Target, a non-specific lipid-transfer protein from Papaveroideae: MAAPPSCNTVLNDLSPCLSYLSDKDPINLSTSCCHGIKELDKVVLEKKDRVTVCECIKSVLPEIGTIDNSRVQILLTKCGTKHKFLPRISSNMNCTK

Starting binder, an antibody Fv: VH: QVQLVQSGAEVKKPGASVKVSCKASGYTFTSFNMHWVRQAPGQGLEYMGWIDPENGNTNYAQKFQGRVTMTRDTSISTVYMEVRRLRSDDTAVYYCATELLTLSVWGQGTLVTVSS VL: DIVMTQSPSSLSASVGDRVTITCRASQNIRAYLHWYQHEPGKAPKLLIYAASGLKGGVTSRFSGSGSGTDFTLTISTLQPEDFATYYCLQNHSSIFTFGGGTKVDIK

Backbone model:
Amino acid sequence: MAAPPSCNTVLNDLSPCLSYLSDKDPINLSTSCCHGIKELDKVVLEKKDRVTVCECIKSVLPEIGTIDNSRVQILLTKCGTKHKFLPRISSNMNCTK
Amino acid sequence: QVQLVQSGAEVKKPGASVKVSCKASGYTFTSFNMHWVRQAPGQGLEYMGWIDPENGNTNYAQKFQGRVTMTRDTSISTVYMEVRRLRSDDTAVYYCATELLTLSVWGQGTLVTVSS
Amino acid sequence: DIVMTQSPSSLSASVGDRVTITCRASQNIRAYLHWYQHEPGKAPKLLIYAASGLKGGVTSRFSGSGSGTDFTLTISTLQPEDFATYYCLQNHSSIFTFGGGTKVDIK
């Protein structure tokens, strides 16, 4: 299997979703967001990949601002992904679990 | 707390080379690409290229191919950008920027003046 | 390279005005369009990422919209500190490109 995705790949794929996840503009899930989520779903296959995604998000959290965690869970379902690869997002999240 | 600190201003003659450093702190240096952007006087922002600090791979904008070299030293979390065979139109402020959330954190800029 | 056509190249407006700036990409870049504010002597500042996401700490007077090829930055109520040059940036391709910039002068 391939190495875990890079943080640049993770964050580029997720970035169109971040406005939906934030308090700032909560309403519409874009086609670009779901495209990015589906691309990321294809490469997140094992626990180590989910840990990588989590660590990448944690690294950029100060740049993003406030995240609505109820939308994080809804996002994966709305975009039709096979895996639950996004963690609950907070400033003190633990990526090893 | 993410910070990029660049080396100081340089004055060079045409034909010389310049090497600008960019020291990173406050994040995992090897996890994110480092980019270089310049602005000549009276001009807009001009993208130069990037380096992946984990493996040293680079990709340069076509205009700079063959004259620019980017390297890194992971032991001191530092990226270097070198421009060779300088011309007067290479006079610019050179910025490094890390790709945390697109180009979200920038160095303070380094003025390079090329004059005869 | 993906060409970013930014307009207008300059504009003058009064404090309190609503200002709009546009970028057009030479090909579909989905939402991979970002907006920067740049004052001479300072590093560029990210305002909007991925077409519409407001960067943390940026005033909500700034907003972004668009997808595909056509994108807009809006300043809802222009303030004296918004006097700067604004750039769009695409990172859809491995080599990023900036728009030509829009200088906003206060009347």
């Amino acid at each position: 299997m391939a190495a875990p995705p890079s943080c640049n790949t993770v964050l580029n794929d997720l970035s169109p979703c971040l406005s939906y996840l934030s308090d700032k503009d909560p309403i519409n899930l874009s086609t670009s967001c779901c495209h990015g989520i589906k691309e990321l779903d294809k490469v997140v296959l094992e626990k180590k990949d989910r840990v990588t995604v989590c660590e990448c998000i944690k690294s950029v959290l100060p740049e993003i601002g406030t995240i609505d965690n109820s939308r994080v869970q809804i996002l994966l379902t709305k975009c039709g992904t096979k895996h639950k690869f996004l963690p609950r997002i907070s400033s003190n999240m633990n990526c090893t679990k | 707390q993410v910070q990029l600190v660049q080396s100081g201003a340089e004055v060079k003659k045409p034909g010389a080379s310049v090497k600008v450093s960019c020291k990173a702190s406050g994040y995992t240096f090897t996890s994110f690409n480092m980019h270089w952007v310049r602005q000549a006087p009276g001009q807009g922002l001009e993208y130069m290229g990037w380096i992946d600090p984990e493996n040293g791979n680079t990709n340069y904008a076509q205009k700079f191919q063959g004259r620019v070299t980017m390297t890194r030293d992971t032991s001191i979390s530092t990226v270097y950008m070198e421009v060779r065979r300088l011309r007067s139109d290479d006079t610019a402020v050179y910025y490094c920027a890390t790709e945390l959330l697109t180009l979200s954190v920038w160095g303070q800029g380094t003025l390079v003046t090329v004059s005869s | 390279d993906i060409v970013m056509t930014q307009s207008p190249s300059s504009l003058s407006a009064s404090v309190g005005d609503r200002v709009t700036i546009t970028c057009r990409a030479s090909q579909n870049i989905r939402a991979y369009l970002h907006w920067y504010q740049h004052e001479p002597g300072k590093a560029p500042k990210l305002l909007i990422y991925a077409a519409s996401g407001l960067k943390g700490g940026v005033t909500s007077r700034f907003s972004g919209s668009g997808s595909g090829t056509d994108f807009t930055l809006t300043i809802s109520t222009l303030q004296p500190e918004d006097f700067a040059t604004y750039y769009c940036l695409q990172n859809h391709s491995s080599i990023f490109t900036f728009g030509g910039g829009t200088k906003v002068d206060i009347k």

The site is mostly helical. It takes in the target's Cys7 to Ser19 stretch, Ser32 and His35, and the Glu55 to Gly65 segment, where acidic Glu63 lies beside hydrophobic Val60 and Ile64. Loop residues Lys24 and Ile27 also belong to it. Numbering runs sequentially along each chain and follows no antibody scheme. All structures and binding effects here are computed, not observed. Each trial mutates the incumbent, the best design so far, and is judged against it.

Trial 1. Would heavy-chain E99D+L100K with light-chain Y49N be considered an affinity-maturing change?

Result: No, predicted affinity erodes severely. In the incumbent, CDR-H3 Glu99 hydrogen-bonds to target Asn8 and Asn12, its neighbour Leu100 rests on target Val60, and light-chain framework Tyr49 covers target Leu18. The variant cannot be placed reliably on the target. Disturbing polar and hydrophobic contacts together may be too much, but no single mutation can be blamed.

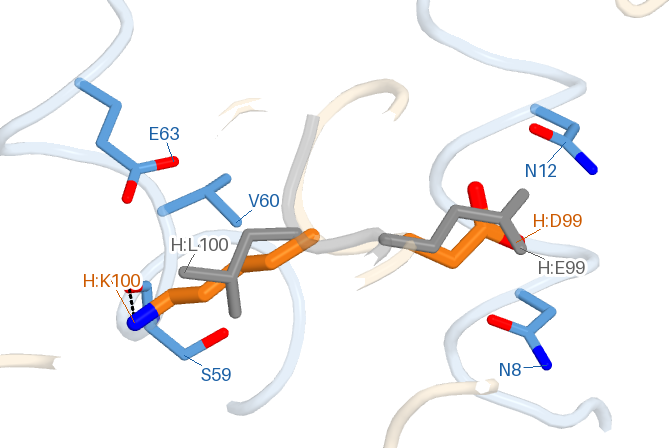
Heavy-chain E99D+L100K near target Asn8, Asn12, Val60 and Glu63, with old side chains gray, new ones orange and target residues blue. The close-ups each come from a single predicted structure, whose polar contacts are dashed; the text counts only contacts that most of the models share.

Trial 2. Would the binder bind better or worse after heavy-chain S104T with light-chain Y49G?

Result: Far worse, the prediction says. CDR-H3 Ser104 only grazes target Glu63, whereas glycine at light-chain 49 removes the ring lying against target Leu18. No dependable binding mode emerges. Both variants lacking Tyr49 fare badly, which suggests that the ring matters, though neither isolates it.

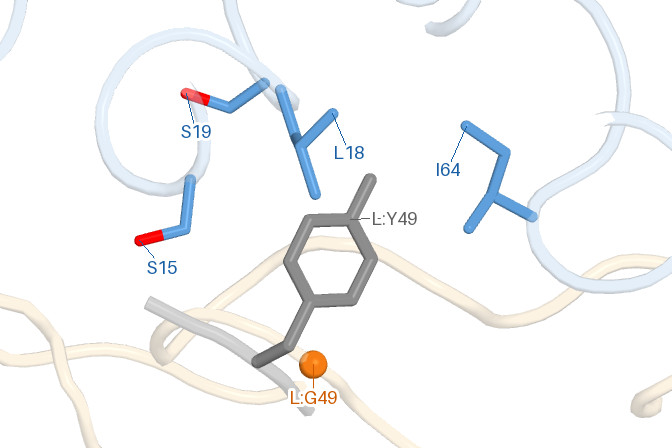
Light-chain Y49G beside target Ser15, Leu18, Ser19 and Ile64.

Trial 3. Is heavy-chain N33L+L101H neutral as far as binding goes?

Result: No, it is predicted to be highly detrimental. CDR-H1 Asn33 makes a backbone hydrogen bond with target Asn8, and CDR-H3 Leu101 leans on target Glu63. The variant's placement is too uncertain to show new contacts. Polar histidine may suit the hydrophobic surroundings of position 101 poorly.

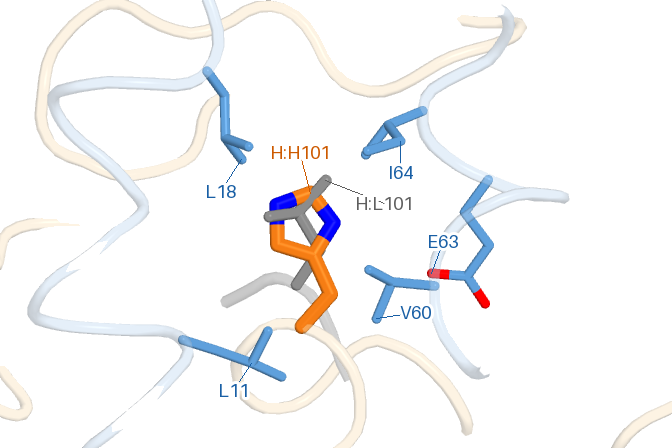
Heavy-chain L101H among target Leu11, Leu18, Val60, Glu63 and Ile64.

Trial 4. Would heavy-chain L100I+S104P mature affinity?

Result: No, computed affinity falls. Ile100 keeps leucine's contact with target Val60, and Pro104 presses on target Glu63, which serine only brushes. Heavy-chain Leu101 shifts from Glu63 to Val60. The contacts do not clearly explain the decline, although a β-branched residue and a proline could constrain CDR-H3 unfavorably.

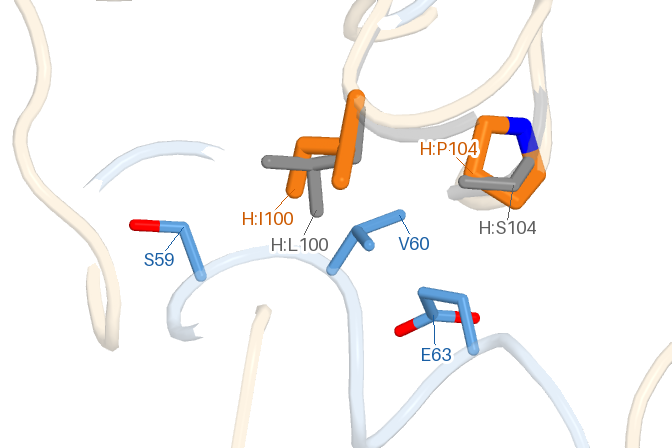
Heavy-chain L100I+S104P with target Ser59, Val60 and Glu63.

Trial 5. Is binding better or worse after heavy-chain E99D with light-chain K55R?

Result: Much worse, as modelled. Aspartate keeps the charge but is a methylene shorter, and it loses the hydrogen bonds to target Asn8 and Asn12, scarcely reaching Asn8 at all. In CDR-L2, Arg55 preserves lysine's salt bridge to target Glu63 and adds packing. Lost reach at heavy-chain 99 is the likelier cause.

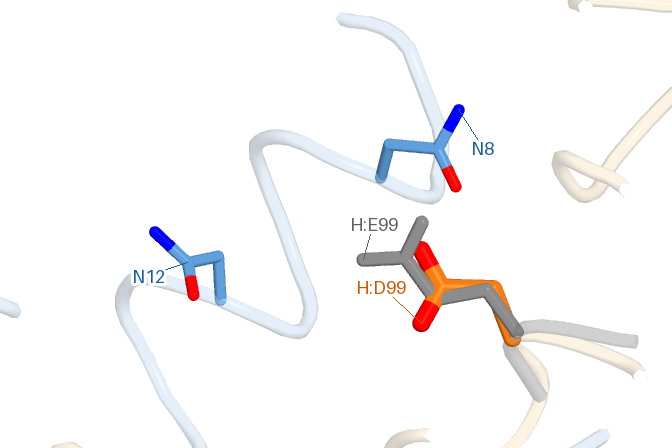
Heavy-chain E99D facing target Asn8 and Asn12.

Trial 6. Is heavy-chain S31R with light-chain L33V+K55R a neutral change?

Result: No, it benefits predicted binding, and this variant becomes the incumbent. CDR-H1 Arg31 touches target Cys7 as serine does, and CDR-L1 position 33 has no lasting target contact before or after. Light-chain Arg55 adds packing to the Glu63 salt bridge and light-chain Tyr49 gains target Ile64, although heavy-chain Glu99 loses its bond to Asn12. Credit cannot be divided, but the presence of K55R here points further to E99D as the problem in trial 5.

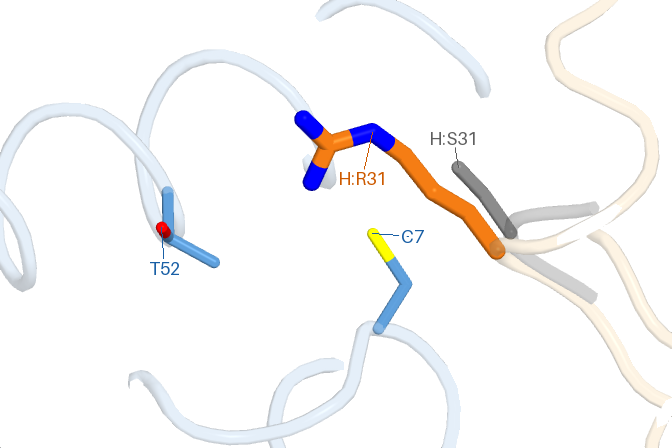
Heavy-chain S31R near target Cys7 and Thr52.

Trial 7. Would heavy-chain N33A+E99H+L100V count as affinity maturation?

Result: No, expected affinity drops steeply. Ala33 bonds to target Asn8 through the backbone but lacks asparagine's packing, and His99 leaves Asn8 to hydrogen-bond with target Glu63. Val100 extends leucine's Val60 contact to target Leu11, Ser59 and Glu63. That broader packing apparently cannot make up for the loosened hold on Asn8.

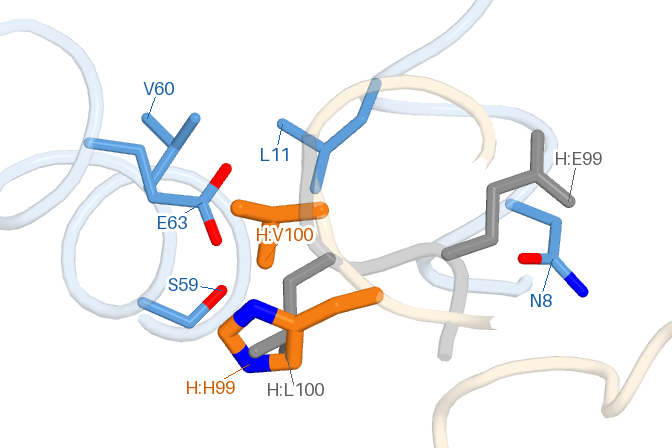
Heavy-chain E99H+L100V with target Asn8, Leu11, Ser59, Val60 and Glu63.

Trial 8. Would the binder do better or worse with heavy-chain L100R and light-chain S52D?

Result: Better, by prediction, and both mutations join the incumbent. Like leucine, Arg100 lies against target Val60, but it also hydrogen-bonds to the Ser59 backbone and both packs and forms a salt bridge with Glu63, a bridge that light-chain Arg55 gives up. Arginine's aliphatic stem and charged tip seem well matched to a hydrophobic patch beside an acid. CDR-L2 Asp52 turns a glancing contact with target Ser19 into a hydrogen bond, so either mutation may contribute.

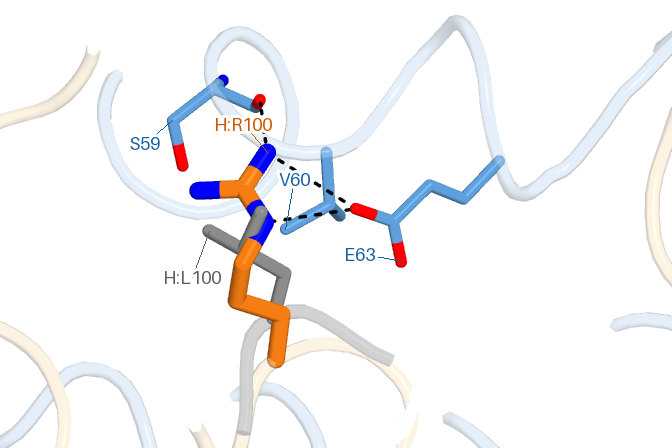
Heavy-chain L100R beside target Ser59, Val60 and Glu63.

Trial 9. Does heavy-chain L101Y with light-chain A50P leave binding unchanged?

Result: No, modelled binding suffers greatly. Tyr101 retains leucine's contacts with target Glu63 and Ile64, reaches Leu18 and Val60, and hydrogen-bonds to Glu63. CDR-L2 Pro50 sits on target Ser15 as alanine does. Elsewhere, heavy-chain Phe32 loses Val60 and heavy-chain Glu99 loses its recovered bond to Asn12. The larger ring may displace its neighbours, or proline may strain its loop.

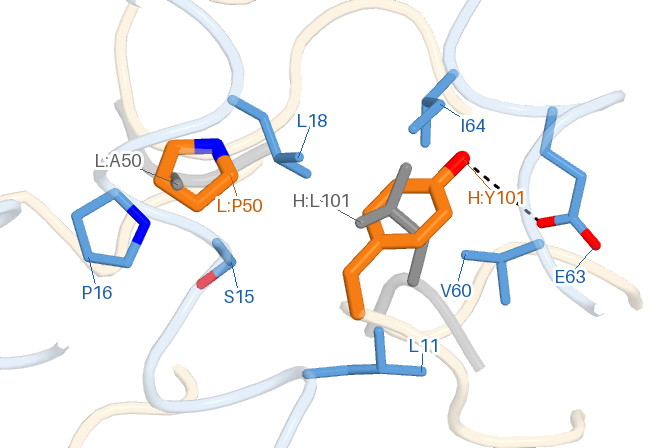
Heavy-chain L101Y and light-chain A50P among target Ser15, Leu18, Val60, Glu63 and Ile64.

Trial 10. Is heavy-chain F32D+R100Y an affinity-maturing change?

Result: No, it sharply erodes predicted affinity, leaving no trustworthy model of the complex. The incumbent's CDR-H1 Phe32 nestles against target Cys7, Ser59 and Val60, where a carboxylate would probably be costly to bury. Tyrosine at 100 also cannot reproduce arginine's salt bridge to target Glu63.

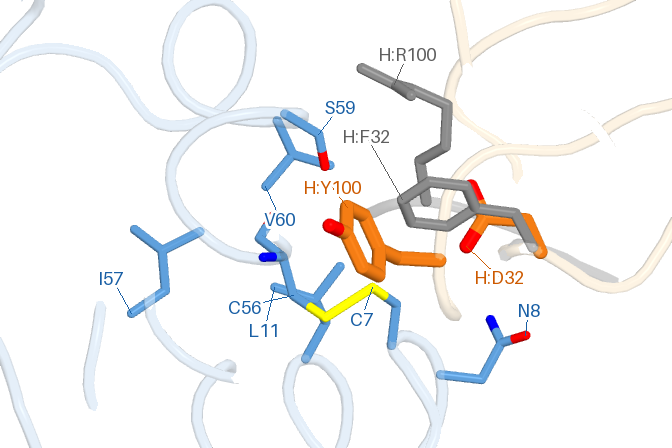
Heavy-chain F32D+R100Y laid onto the incumbent's pose, near target Cys7, Leu11, Ser59 and Val60.

Trial 11. Would binding be better or worse after heavy-chain R100K+L101G with light-chain R30K?

Result: Far worse in the computation, with the binding mode unresolved. Lysine keeps the charge but lacks the guanidinium group available to heavy-chain Arg100 at target Ser59 and Glu63, and to CDR-L1 Arg30 at target His35. Glycine removes Leu101's packing against target Glu63 and Ile64 and may loosen CDR-H3. These effects cannot be separated here.

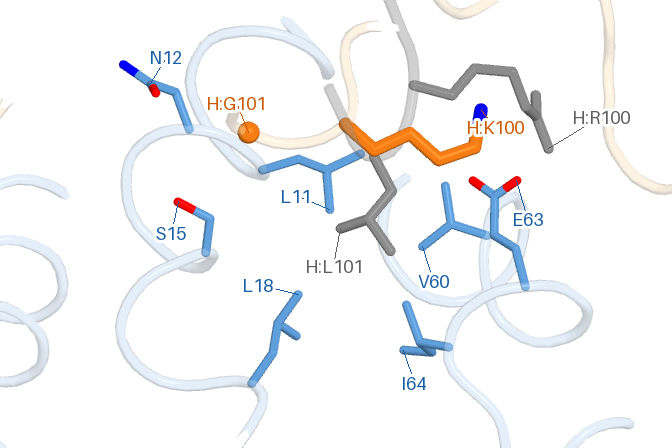
Heavy-chain R100K+L101G with target Leu18, Val60, Glu63 and Ile64.

Trial 12. Is heavy-chain E99H with light-chain Y32K neutral for binding?

Result: No, it is expected to be very harmful. His99 hardly meets target Asn8 and forfeits glutamate's hydrogen bonds. CDR-L1 Lys32 engages target Asn12 but abandons tyrosine's contact with Pro16, and heavy-chain Arg100 stops packing against Val60 and Glu63. Every replacement of Glu99 has come with a large decline, suggesting that its fit to Asn8 matters.

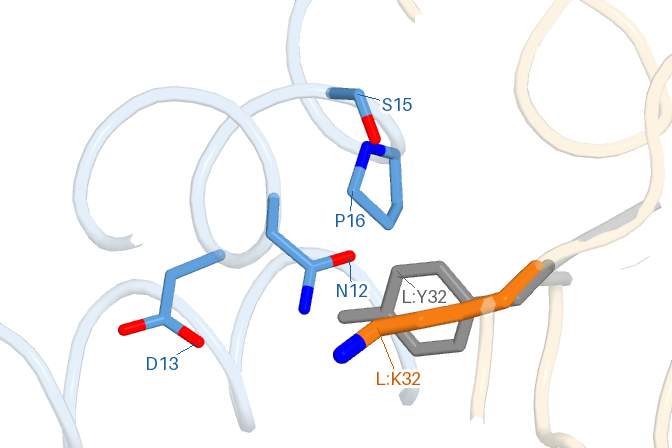
Light-chain Y32K near target Asn12, Asp13, Ser15 and Pro16.

Trial 13. Would heavy-chain N33R+S104T be considered affinity-maturing?

Result: No, predicted affinity stays about flat, and the incumbent remains. Arg33 keeps the packing and backbone hydrogen bond at target Asn8, while Thr104 keeps the bond that Ser104 now makes to target Glu63 and adds packing. Heavy-chain Glu99 and light-chain Asn91 lose their bonds to target Asn12, which seem dispensable or offset by new packing. In hindsight, S104T looks an unlikely culprit in trial 2.

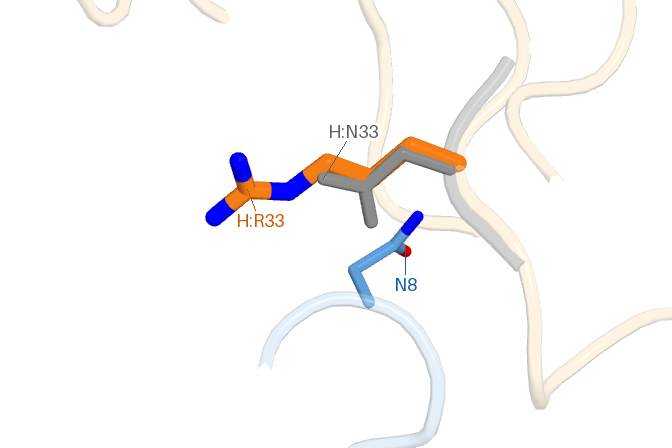
Heavy-chain N33R beside target Asn8.

Trial 14. Does the binder bind better or worse after heavy-chain N33P with light-chain R30Y+Y32W?

Result: Much worse, according to the prediction. Pro33, which has no amide hydrogen, loses the backbone bond to target Asn8 that asparagine, alanine and arginine can all make. Tyr30 touches target His35 without arginine's hydrogen bond. Trp32 keeps tyrosine's contacts and spreads onto target His35 and Gly36, while heavy-chain packing on Ser59 and Glu63 thins. The missing backbone bond or the bulkier ring could be responsible.

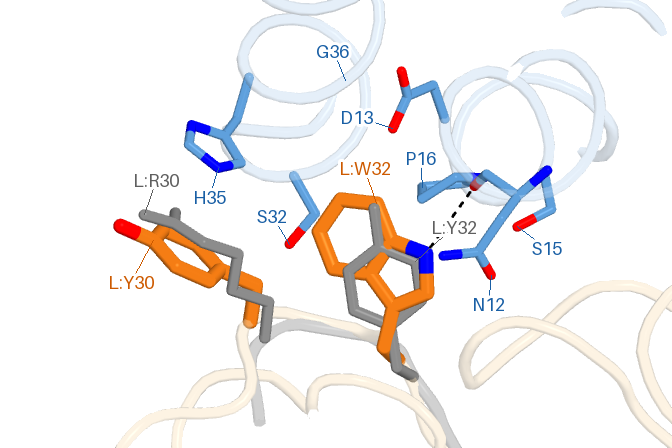
Light-chain R30Y+Y32W with target Asn12, Pro16, His35 and Gly36.

Trial 15. Is light-chain R30G+G56N a neutral change as far as binding goes?

Result: Yes, it is roughly neutral in the model, so neither mutation is kept. Gly30 gives up arginine's hold on target His35 and only skims Ser32. CDR-L2 Asn56 retains glycine's backbone bond with target Glu63, bonds to the Pro62 backbone and lies along Glu63, Ile64 and Gly65. Loss and gain may cancel, or both may be minor.

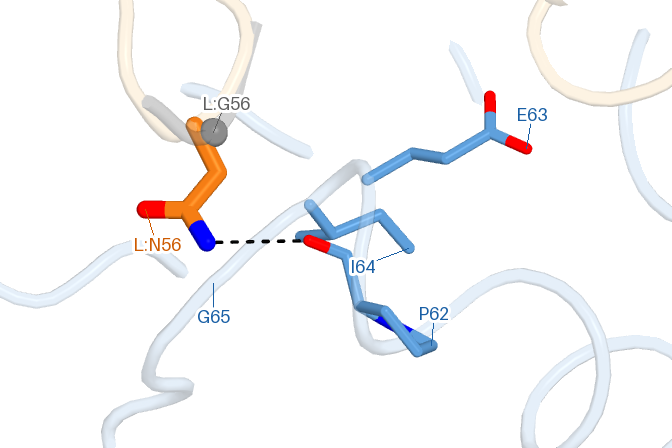
Light-chain G56N alongside target Pro62, Glu63, Ile64 and Gly65.

Trial 16. Would light-chain R55Y+G56E mature affinity?

Result: Yes, predicted affinity rises, making this the incumbent. Arg55 has only a marginal contact with target Glu63 by now, whereas Tyr55 packs against it and hydrogen-bonds to it. Glu56 trades glycine's backbone bond for packing on target Glu63 and Gly65, and light-chain Asp52 gains target Ile27. With heavy-chain Arg100 supplying the countercharge, a neutral aromatic donor may serve better at 55, though neither mutation is tested alone.

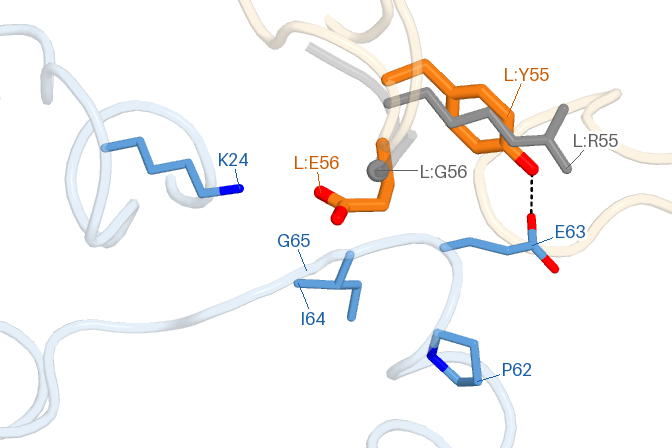
Light-chain R55Y+G56E near target Lys24, Glu63, Ile64 and Gly65.

The best design overall is that of trial 16, which is predicted to bind far better than the start and has a confidently modelled interface. It carries heavy-chain S31R+L100R and light-chain L33V+S52D+K55Y+G56E.

Final sequence: VH: QVQLVQSGAEVKKPGASVKVSCKASGYTFTRFNMHWVRQAPGQGLEYMGWIDPENGNTNYAQKFQGRVTMTRDTSISTVYMEVRRLRSDDTAVYYCATERLTLSVWGQGTLVTVSS VL: DIVMTQSPSSLSASVGDRVTITCRASQNIRAYVHWYQHEPGKAPKLLIYAADGLYEGVTSRFSGSGSGTDFTLTISTLQPEDFATYYCLQNHSSIFTFGGGTKVDIK

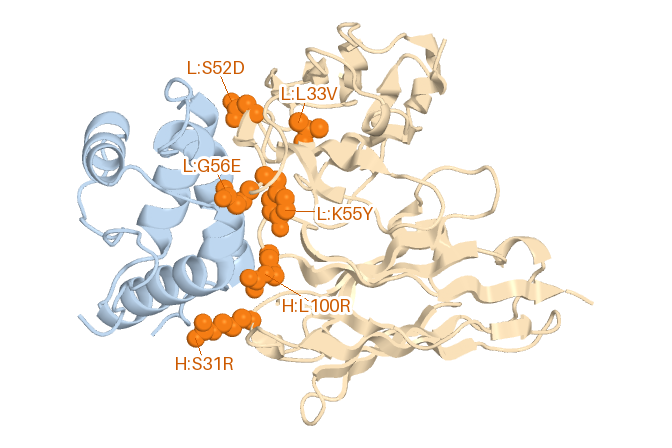
The whole final complex, with the target pale blue, the binder pale orange and side chains that differ from the start as orange spheres.

Against this target, the predictions favor a binder that surrounds Glu63 with complementary groups: arginine at heavy-chain 100 for a salt bridge and for reach to Ser59 and Val60, a small hydroxyl residue at heavy-chain 104, and tyrosine at light-chain 55. At target Asn8, they favor the full length of glutamate at heavy-chain 99 and a residue capable of backbone hydrogen bonding at heavy-chain 33.

They also favor nonpolar cover, with heavy-chain Phe32 over target Cys7, Leu11 and Val60, heavy-chain Leu101 against Leu18 and Ile64, and light-chain Tyr49 and Tyr32 on Leu18 and Pro16 respectively. Acidic residues at light-chain 52 and 56 accompany predicted gains.

Since mutations always come in groups, the cautions are inferences: avoid shortening or replacing heavy-chain Glu99, stripping away the aromatic rings, changing the size or polarity of heavy-chain Leu101, or putting proline into the contact loops. Extra contacts at one position are a poor guide to predicted affinity when its neighbours lose theirs.